Biochemist: The target is SsrA-binding protein: MSGKLLLKNRRATYEYEIFKKFEAGIVLIGAEVKSLRAGSGSFFGSYVKLLSGEAYLLNAQITPYKFADNHDYDPKRTRKLLLHKKELAEIEELSTQKGRALIPLAFVLKDRNIKLEFAVARGKKQHDKRQDLKKKAQARDTAREMKGRW

The starting minibinder is: SDDESIAEFVLQAAYANQPEVIEEVIEELLKYSPEELERLLKKAIEVAEDYPSEKQIPLIRRIFEEALRRKAAQ

A model of the two together, with the target as the first chain:
């Protein structure tokens, strides 16, 4: 565990049962490297997808670096993941099992390279999701009512 | 330093294929001697072959050739 944590997907363990973790390189632009080294981004709504024998990180937000030219920058652009051919084959095999998904867990800095930790995981049962959503909805409604008093 | 870490750094830049990313990699490579760069090039090609990298290998070679060219001008 020699990497420095840059950004963690805090919701992953609440939403998924994790089976096996993997570590991938990720194709970034220079401004994104700077933002991630500052821990600036979000995994909300993100996932990993295999397409045509390659892996991609979708919907992950990397915050625009304020000292870069952000004119055409899409913070949620799709990003290619770098995995060994052997790892891609293993992930494809594991992810074809029923109910499994590929879920990003963290960005880490390992030596000079930013890596994405992700996992083969399974969504929690429907009853667990309803209870989790109900708890989140209740907390959100309580927070709104407290703000509304003022 | 870790030859595999540098090889992955170069491969990532080749996939990105953007001038500012490639320039950052070249600046890192300039810290190495010409003999170390030749060794690192061989390692970078070896590492790249374990990835889906057919299109990236020519660019990896050009990155090292440019670093060596700049080295010779120092």
């Amino acid at each position: 565990m020699s990497g420095k944590l840059l950004l963690k997907n805090r919701r992953a363990t609440y939403e998924y049962e994790i089976f096996k973790k993997f570590e991938a390189g990720i194709v970034l632009i220079g401004a994104e490297v700077k933002s991630l080294r500052a821990g600036s981004g979000s995994f909300f709504g993100s996932y990993v997808k295999l397409l045509s024998g390659e892996a991609y990180l979708l919907n992950a937000q990397i915050t625009p670096y304020k000292f870069a030219d952000n004119h055409d920058y899409d913070p949620k652009r799709t990003r290619k993941l770098l995995l060994h051919k052997k790892e891609l084959a293993e992930i494809e095999e594991l992810s074809t099992q029923k109910g499994r998904a590929l879920i990003p867990l963290a960005f880490v800095l390992k030596d000079r390279n930013i890596k994405l930790e992700f996992a083969v995981a399974r969504g929690k049962k429907q009853h667990d999701k309803r209870q989790d959503l109900k708890k989140k909805a209740q907390a959100r409604d309580t927070a709104r009512e407290m703000k509304g008093r003022w | 330093s870790d030859d595999e870490s540098i090889a992955e750094f170069v491969l990532q830049a080749a996939y990105a294929n953007q001038p500012e990313v490639i320039e950052e990699v070249i600046e890192e490579l300039l810290k190495y001697s010409p003999e170390e760069l030749e060794r690192l090039l061989k390692k970078a090609i070896e590492v790249a072959e374990d990835y889906p990298s057919e299109k990236q290998i020519p660019l990896i070679r050009r990155i090292f050739e440019e670093a060596l060219r700049r080295k010779a001008a120092q």

Structural biologist: The structures and the effects on binding are all predictions, so they may be mistaken.

Biochemist: Tell me if S5H, in the binder's first helix, compromises binding.

Structural biologist: Ser5 rests against the target's Asp111 and hydrogen-bonds to its Arg112 and Asn113. With histidine there, predicted binding is compromised. This design has no reliable bound arrangement from which to read new contacts, but the ring may be too bulky for a spot that suits a small hydroxyl. The starting design remains our reference for comparison.

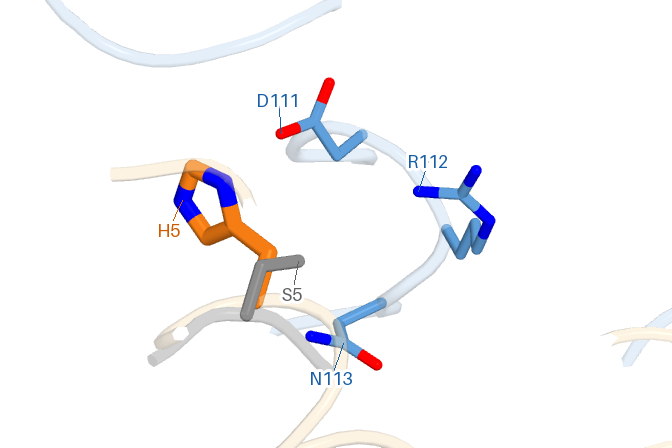
S5H, with the old side chain in gray, the new one in orange, and target residues Asp111, Arg112 and Asn113 in blue. Only one of the repeated predictions is pictured each time, with dashes for its possible hydrogen bonds; only those that persist from model to model count as bonds in the text.

Biochemist: Estimate whether F9L, one turn along, improves, impairs or maintains binding.

Structural biologist: Phe9 lies against the target's Arg112, and the substitution is predicted to maintain binding. Leucine only grazes the target's Asn113, and hydrogen bonds disappear from binder Ser5 to Asn113 and from binder Gln12 to the target's Ile26 backbone. Leucine seems an adequate nonpolar stand-in, but it offers no advantage, so Phe9 stays.

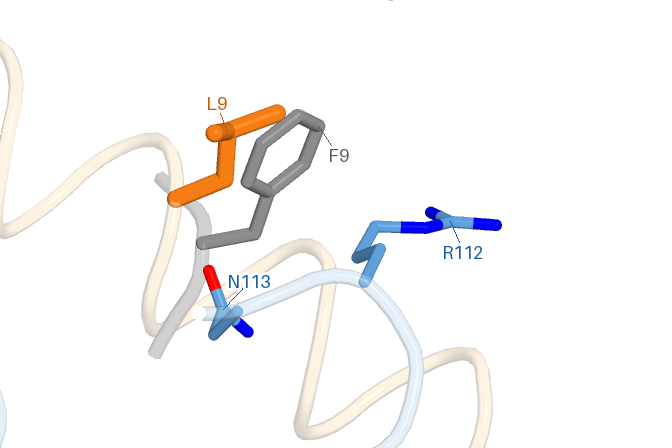
F9L beside target residues Arg112 and Asn113.

Biochemist: Comment on whether I6E favours or disfavours binding.

Structural biologist: Ile6, in the first helix, also leans on the target's Arg112. Glutamate disfavours binding in the prediction, even though it keeps that contact and adds a salt bridge. Binder Ser5 loses its hydrogen bond to Arg112, and binder Lys31 now brings a positive charge near that arginine. These changes may cost more than the new charge pair gains.

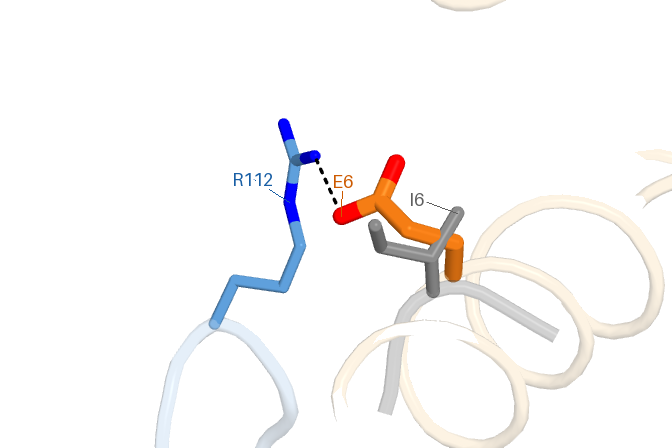
I6E with the target's Arg112.

Biochemist: Does E8Y compromise binding?

Structural biologist: Glu8 reaches from the first helix to form a salt bridge with the target's Lys115. Binding is expected to suffer with tyrosine, and the binder cannot be placed with confidence. My inference is that the large, rigid ring gives up the charge pair without fitting well enough to compensate.

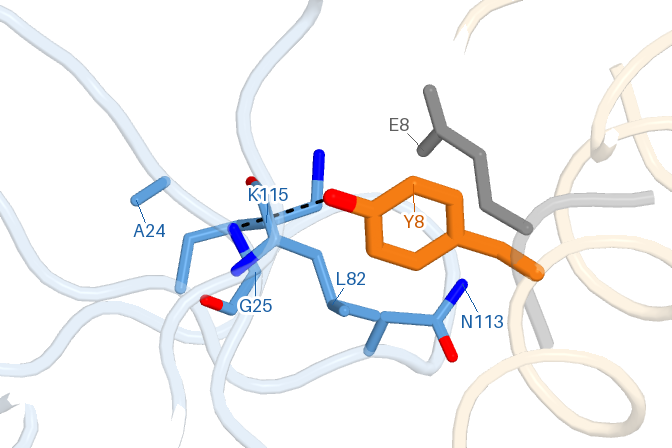
E8Y among target residues Ala24, Gly25, Leu82, Asn113 and Lys115.

Biochemist: Would you expect Q12A to improve, impair or maintain binding?

Structural biologist: Gln12, in the first helix, hydrogen-bonds to the backbone of the target's Ile26 and contacts its Leu82. Alanine is predicted to improve binding. It only brushes the target's Val27 and Leu82, while binder Asp50 gains contact with target His84. A methyl group may sit more easily by this nonpolar patch than an amide that must shed water, and alanine also favours helices. The Q12A design becomes the reference.

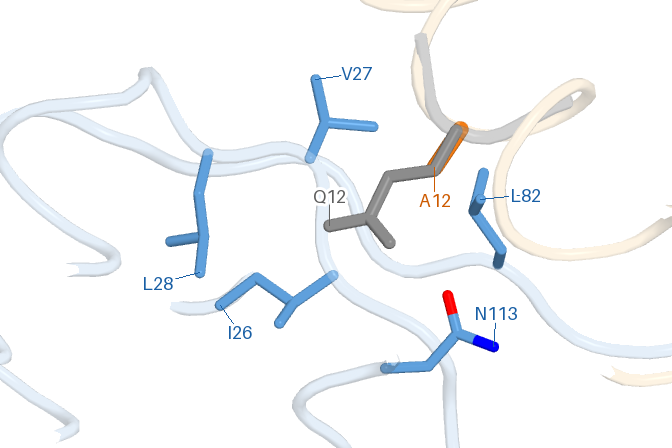
Q12A with target residues Ile26, Val27, Leu28, Leu82 and Asn113.

Biochemist: On that background, does S5E favour or disfavour binding?

Structural biologist: Ser5 still touches the target's Asp111 and hydrogen-bonds to its Arg112 and Asn113. Glutamate strongly disfavours predicted binding. The backbone hydrogen bond to Asn113 survives, but the serine's side-chain bonds are gone, and a negative charge now sits against Asp111. Repulsion probably compounds the trouble of fitting a longer residue.

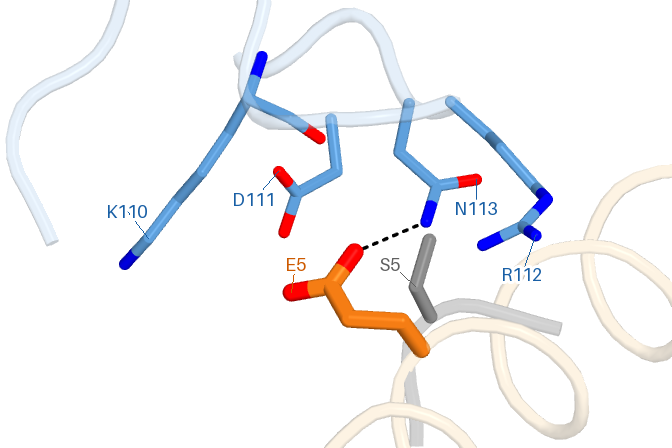
S5E near target residues Lys110, Asp111, Arg112 and Asn113.

Biochemist: Tell me if the opposite charge, S5R, compromises binding.

Structural biologist: It replaces the same serine, with its links to the target's Asp111, Arg112 and Asn113, and modelled binding is severely compromised. No trustworthy pose emerges. Arginine could in principle pair with Asp111, so its poor showing alongside histidine and glutamate suggests that size and hydrogen-bond geometry matter more here than charge.

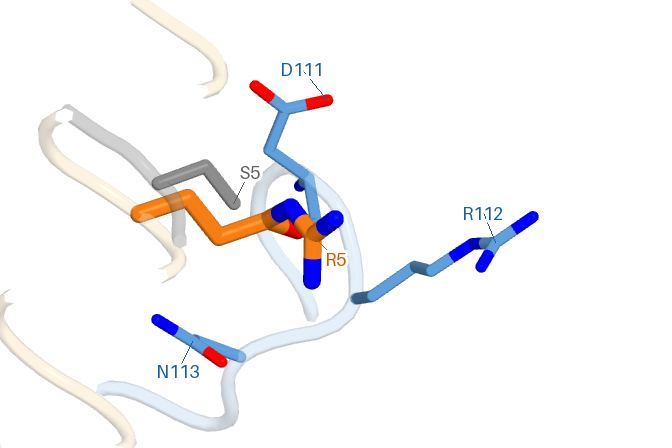
S5R with target residues Asp111, Arg112 and Asn113.

Biochemist: What is your estimate for Y51Q, in the binder's third helix?

Structural biologist: Tyr51 lies across the target's Leu82, Leu83 and His84, and hydrogen-bonds to that histidine. Glutamine is expected to impair binding a great deal. It makes a hydrogen bond to the Leu83 backbone but loses the ring's packing. Although binder Asp50 gains a hydrogen bond to His84, such polar links seem a poor exchange for a broad aromatic surface.

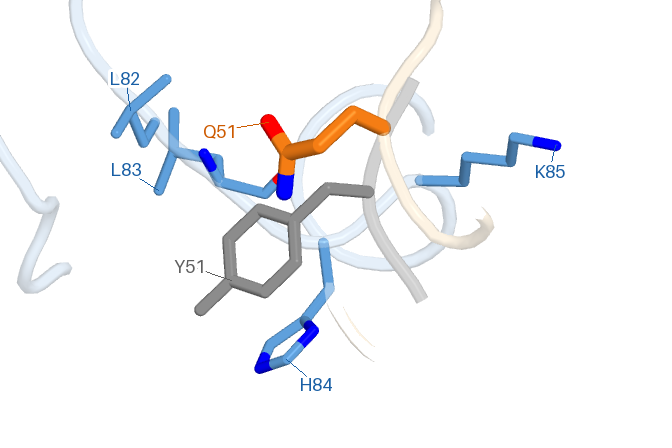
Y51Q alongside target residues Leu82, Leu83, His84 and Lys85.

Biochemist: Comment on whether F9I favours or disfavours binding.

Structural biologist: In the reference, Phe9 contacts the target's Arg112 and has a backbone hydrogen bond to its Asn113. Isoleucine strongly disfavours predicted binding. It settles against Asn113, while binder Ser5 loses a hydrogen bond to that residue and its contact with target Asp111. Since leucine is tolerated in the starting design, branching next to the backbone may be the problem.

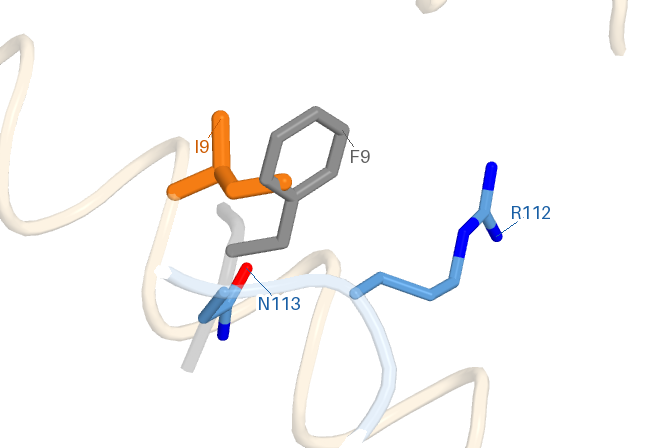
F9I beside target residues Arg112 and Asn113.

Biochemist: Tell me if Y51D compromises binding.

Structural biologist: The reference still has tyrosine covering the target's Leu82, Leu83 and His84. With aspartate, computed binding is heavily compromised, and the complex is too uncertain to assign contacts. A short, charged side chain presumably cannot cover that stretch and is costly to bury beside leucines. Q12A remains the only substitution in the reference.

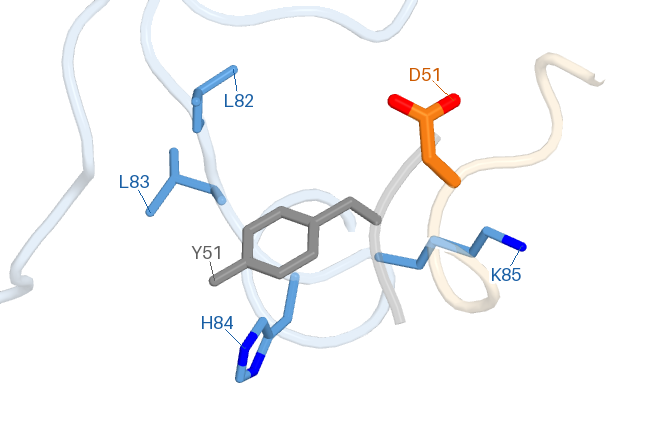
Y51D laid onto the earlier design's pose, with target residues Leu82, Leu83, His84 and Lys85.

Biochemist: Now estimate the effect of P52S.

Structural biologist: Pro52, in the loop after the third helix, touches the target's Leu88. Serine is expected to improve binding. It rests against target Lys85 instead. Elsewhere, binder Gln18 gains a hydrogen bond to the target's Gly30 backbone, and binder Phe9 and Glu28 add packing against target Asn113 and Arg112 respectively, though binder Tyr51 loses its hydrogen bond to target His84. A more flexible loop may let the whole binder seat better. P52S joins Q12A in the reference.

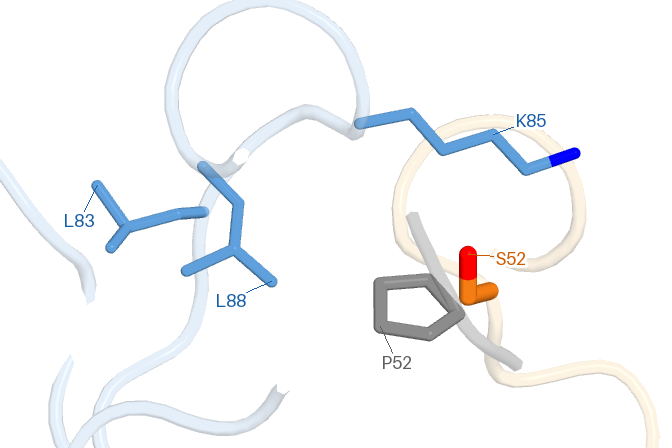
P52S with target residues Leu83, Lys85 and Leu88.

Biochemist: Does F9H favour or disfavour binding?

Structural biologist: Phe9 now lies against both Arg112 and Asn113 of the target. Histidine disfavours modelled binding. It keeps the Arg112 contact and hydrogen-bonds to Asn113, but the binder loses the newly gained Gln18 hydrogen bond and Glu28 packing. A smaller, more polar ring may support this seating less well.

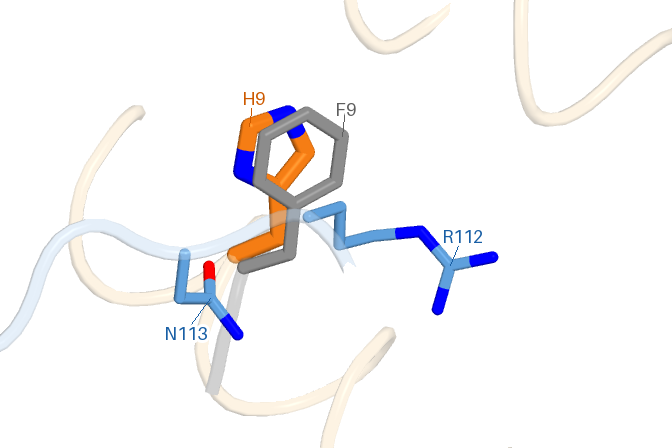
F9H next to target residues Arg112 and Asn113.

Biochemist: Tell me if A16G compromises binding.

Structural biologist: Ala16, in the first helix, makes only light contact with the target's Val27 and Leu28. Predicted binding is badly compromised by glycine. It still skims Val27, but binder Gln18 loses its hydrogen bond, and binder Phe9 and Glu28 lose some packing. The local contacts hardly explain so large an effect; glycine may loosen the helix that carries much of the interface.

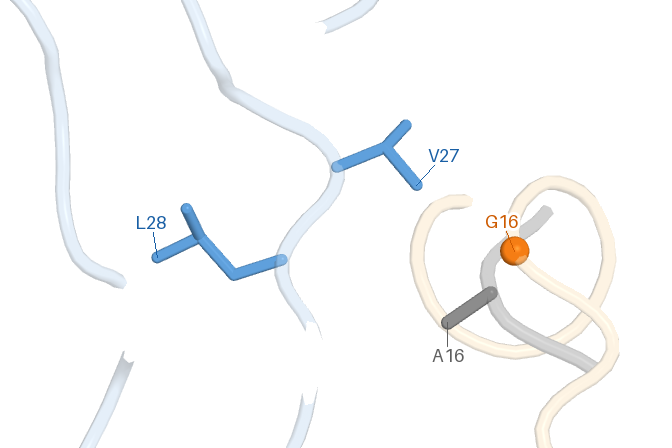
A16G with target residues Val27 and Leu28.

Biochemist: Estimate whether E28W, in the binder's second helix, improves, impairs or maintains binding.

Structural biologist: Glu28 lies against the target's Arg112 and forms a salt bridge with it. Tryptophan is predicted to impair binding severely. It touches the arginine but cannot balance its charge, and Arg112 also loses a salt bridge from binder Asp2 and a hydrogen bond from binder Ser5. The bulky ring probably disrupts the polar network around that arginine.

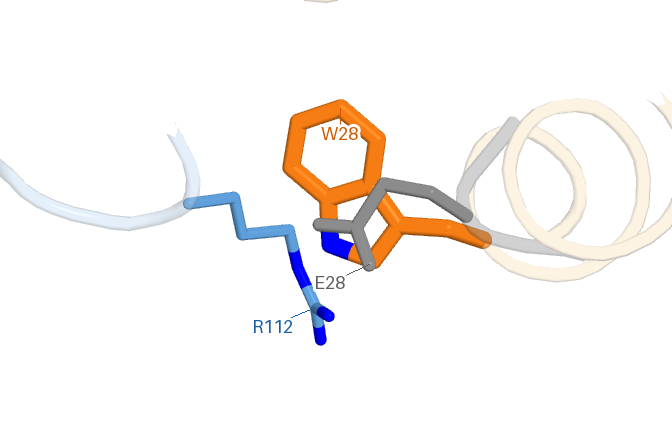
E28W beside the target's Arg112.

Biochemist: Comment on whether E8Q favours or disfavours binding.

Structural biologist: Glu8 still pairs with the target's Lys115. Glutamine is expected to disfavour binding strongly. A neutral hydrogen bond replaces the salt bridge, binder Asp2 loses its pairing with target Arg112, and binder Ser5 loses hydrogen bonds to target Arg112 and Asn113. Glutamine apparently surrenders the charge attraction while offering no nonpolar packing in return.

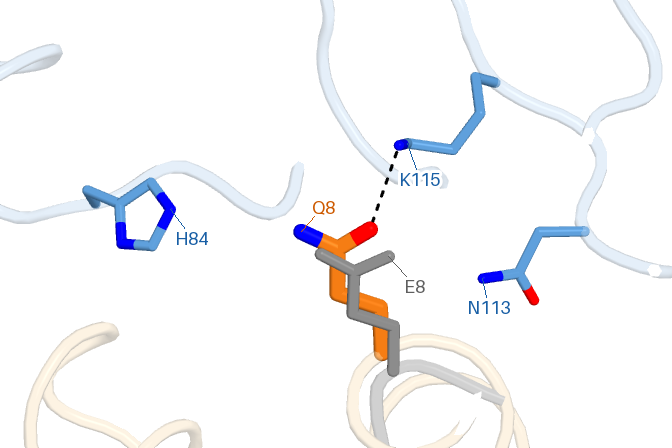
E8Q among target residues His84, Asn113 and Lys115.

Biochemist: Does Y15M compromise binding?

Structural biologist: Tyr15, in the first helix, nestles against the target's Val27, Lys80 and Leu82. With methionine, computed binding is greatly compromised. It reaches the same residues, so the contacts alone don't explain the loss. A flat, rigid ring may fill this surface better than a flexible chain.

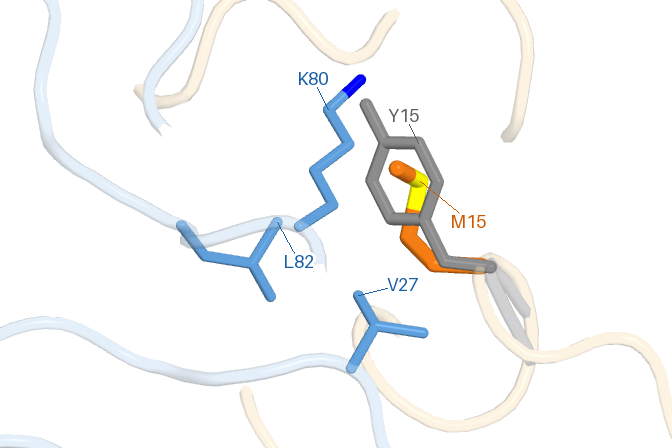
Y15M with target residues Val27, Lys80 and Leu82.

Biochemist: Would E8L improve, impair or maintain binding?

Structural biologist: It removes Glu8's salt bridge to the target's Lys115, and it is predicted to improve binding. Leucine fits against the target's Leu82 and Asn113, although binder Phe9 loses its packing against Asn113 and binder Asp50 its hydrogen bond to target His84. Nonpolar contact seems to more than repay the lost charge pair, where glutamine may be too polar and tyrosine too large. E8L is kept.

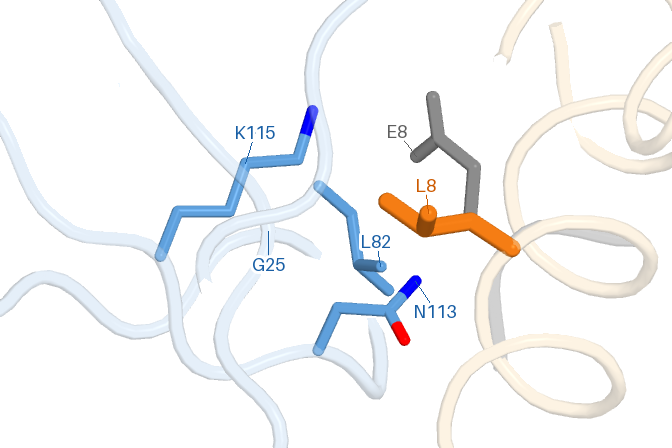
E8L among target residues Gly25, Leu82, Asn113 and Lys115.

Biochemist: Which design is best overall?

Structural biologist: The one combining E8L, Q12A and P52S. It is predicted to bind far better than the start, with a confidently modelled interface. Its sequence is: SDDESIALFVLAAAYANQPEVIEEVIEELLKYSPEELERLLKKAIEVAEDYSSEKQIPLIRRIFEEALRRKAAQ

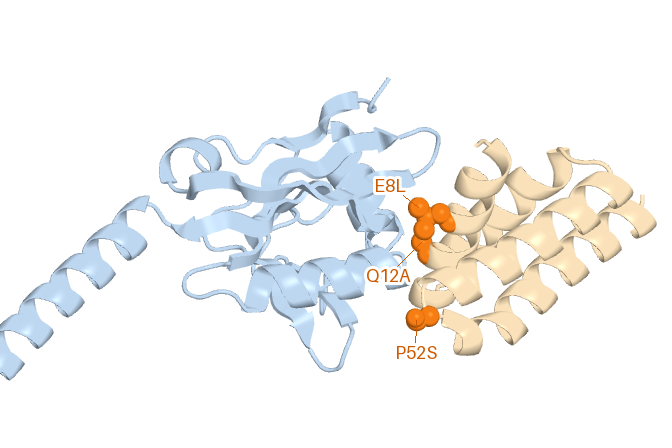
The whole final complex, with the target in pale blue, the binder in pale orange, and side chains that differ from the start as orange spheres.

Biochemist: What does this target want from a binder?

Structural biologist: The predictions favour nonpolar cover around the target's Val27 and Leu82: aromatic rings at binder positions 15 and 51, leucine at 8, and small, helix-friendly alanines at 12 and 16. Around the target's Arg112 and Asn113, they favour a small hydrogen-bonding serine at binder position 5, nonpolar support from Ile6 and Phe9, and acidic partners for the arginine in Glu28 and Asp2. Near the target's Lys85, which binder Glu49 and Asp50 hold through backbone hydrogen bonds, they prefer serine to proline at 52.

They disfavour larger residues at binder position 5, glutamate at 6, tyrosine or glutamine at 8, isoleucine or histidine at 9, glycine at 16, tryptophan at 28, and losing the ring at 15 or 51. A new salt bridge or hydrogen bond is no guarantee of better predicted binding here, where a side chain's fit and its effect on neighbouring contacts appear to matter more.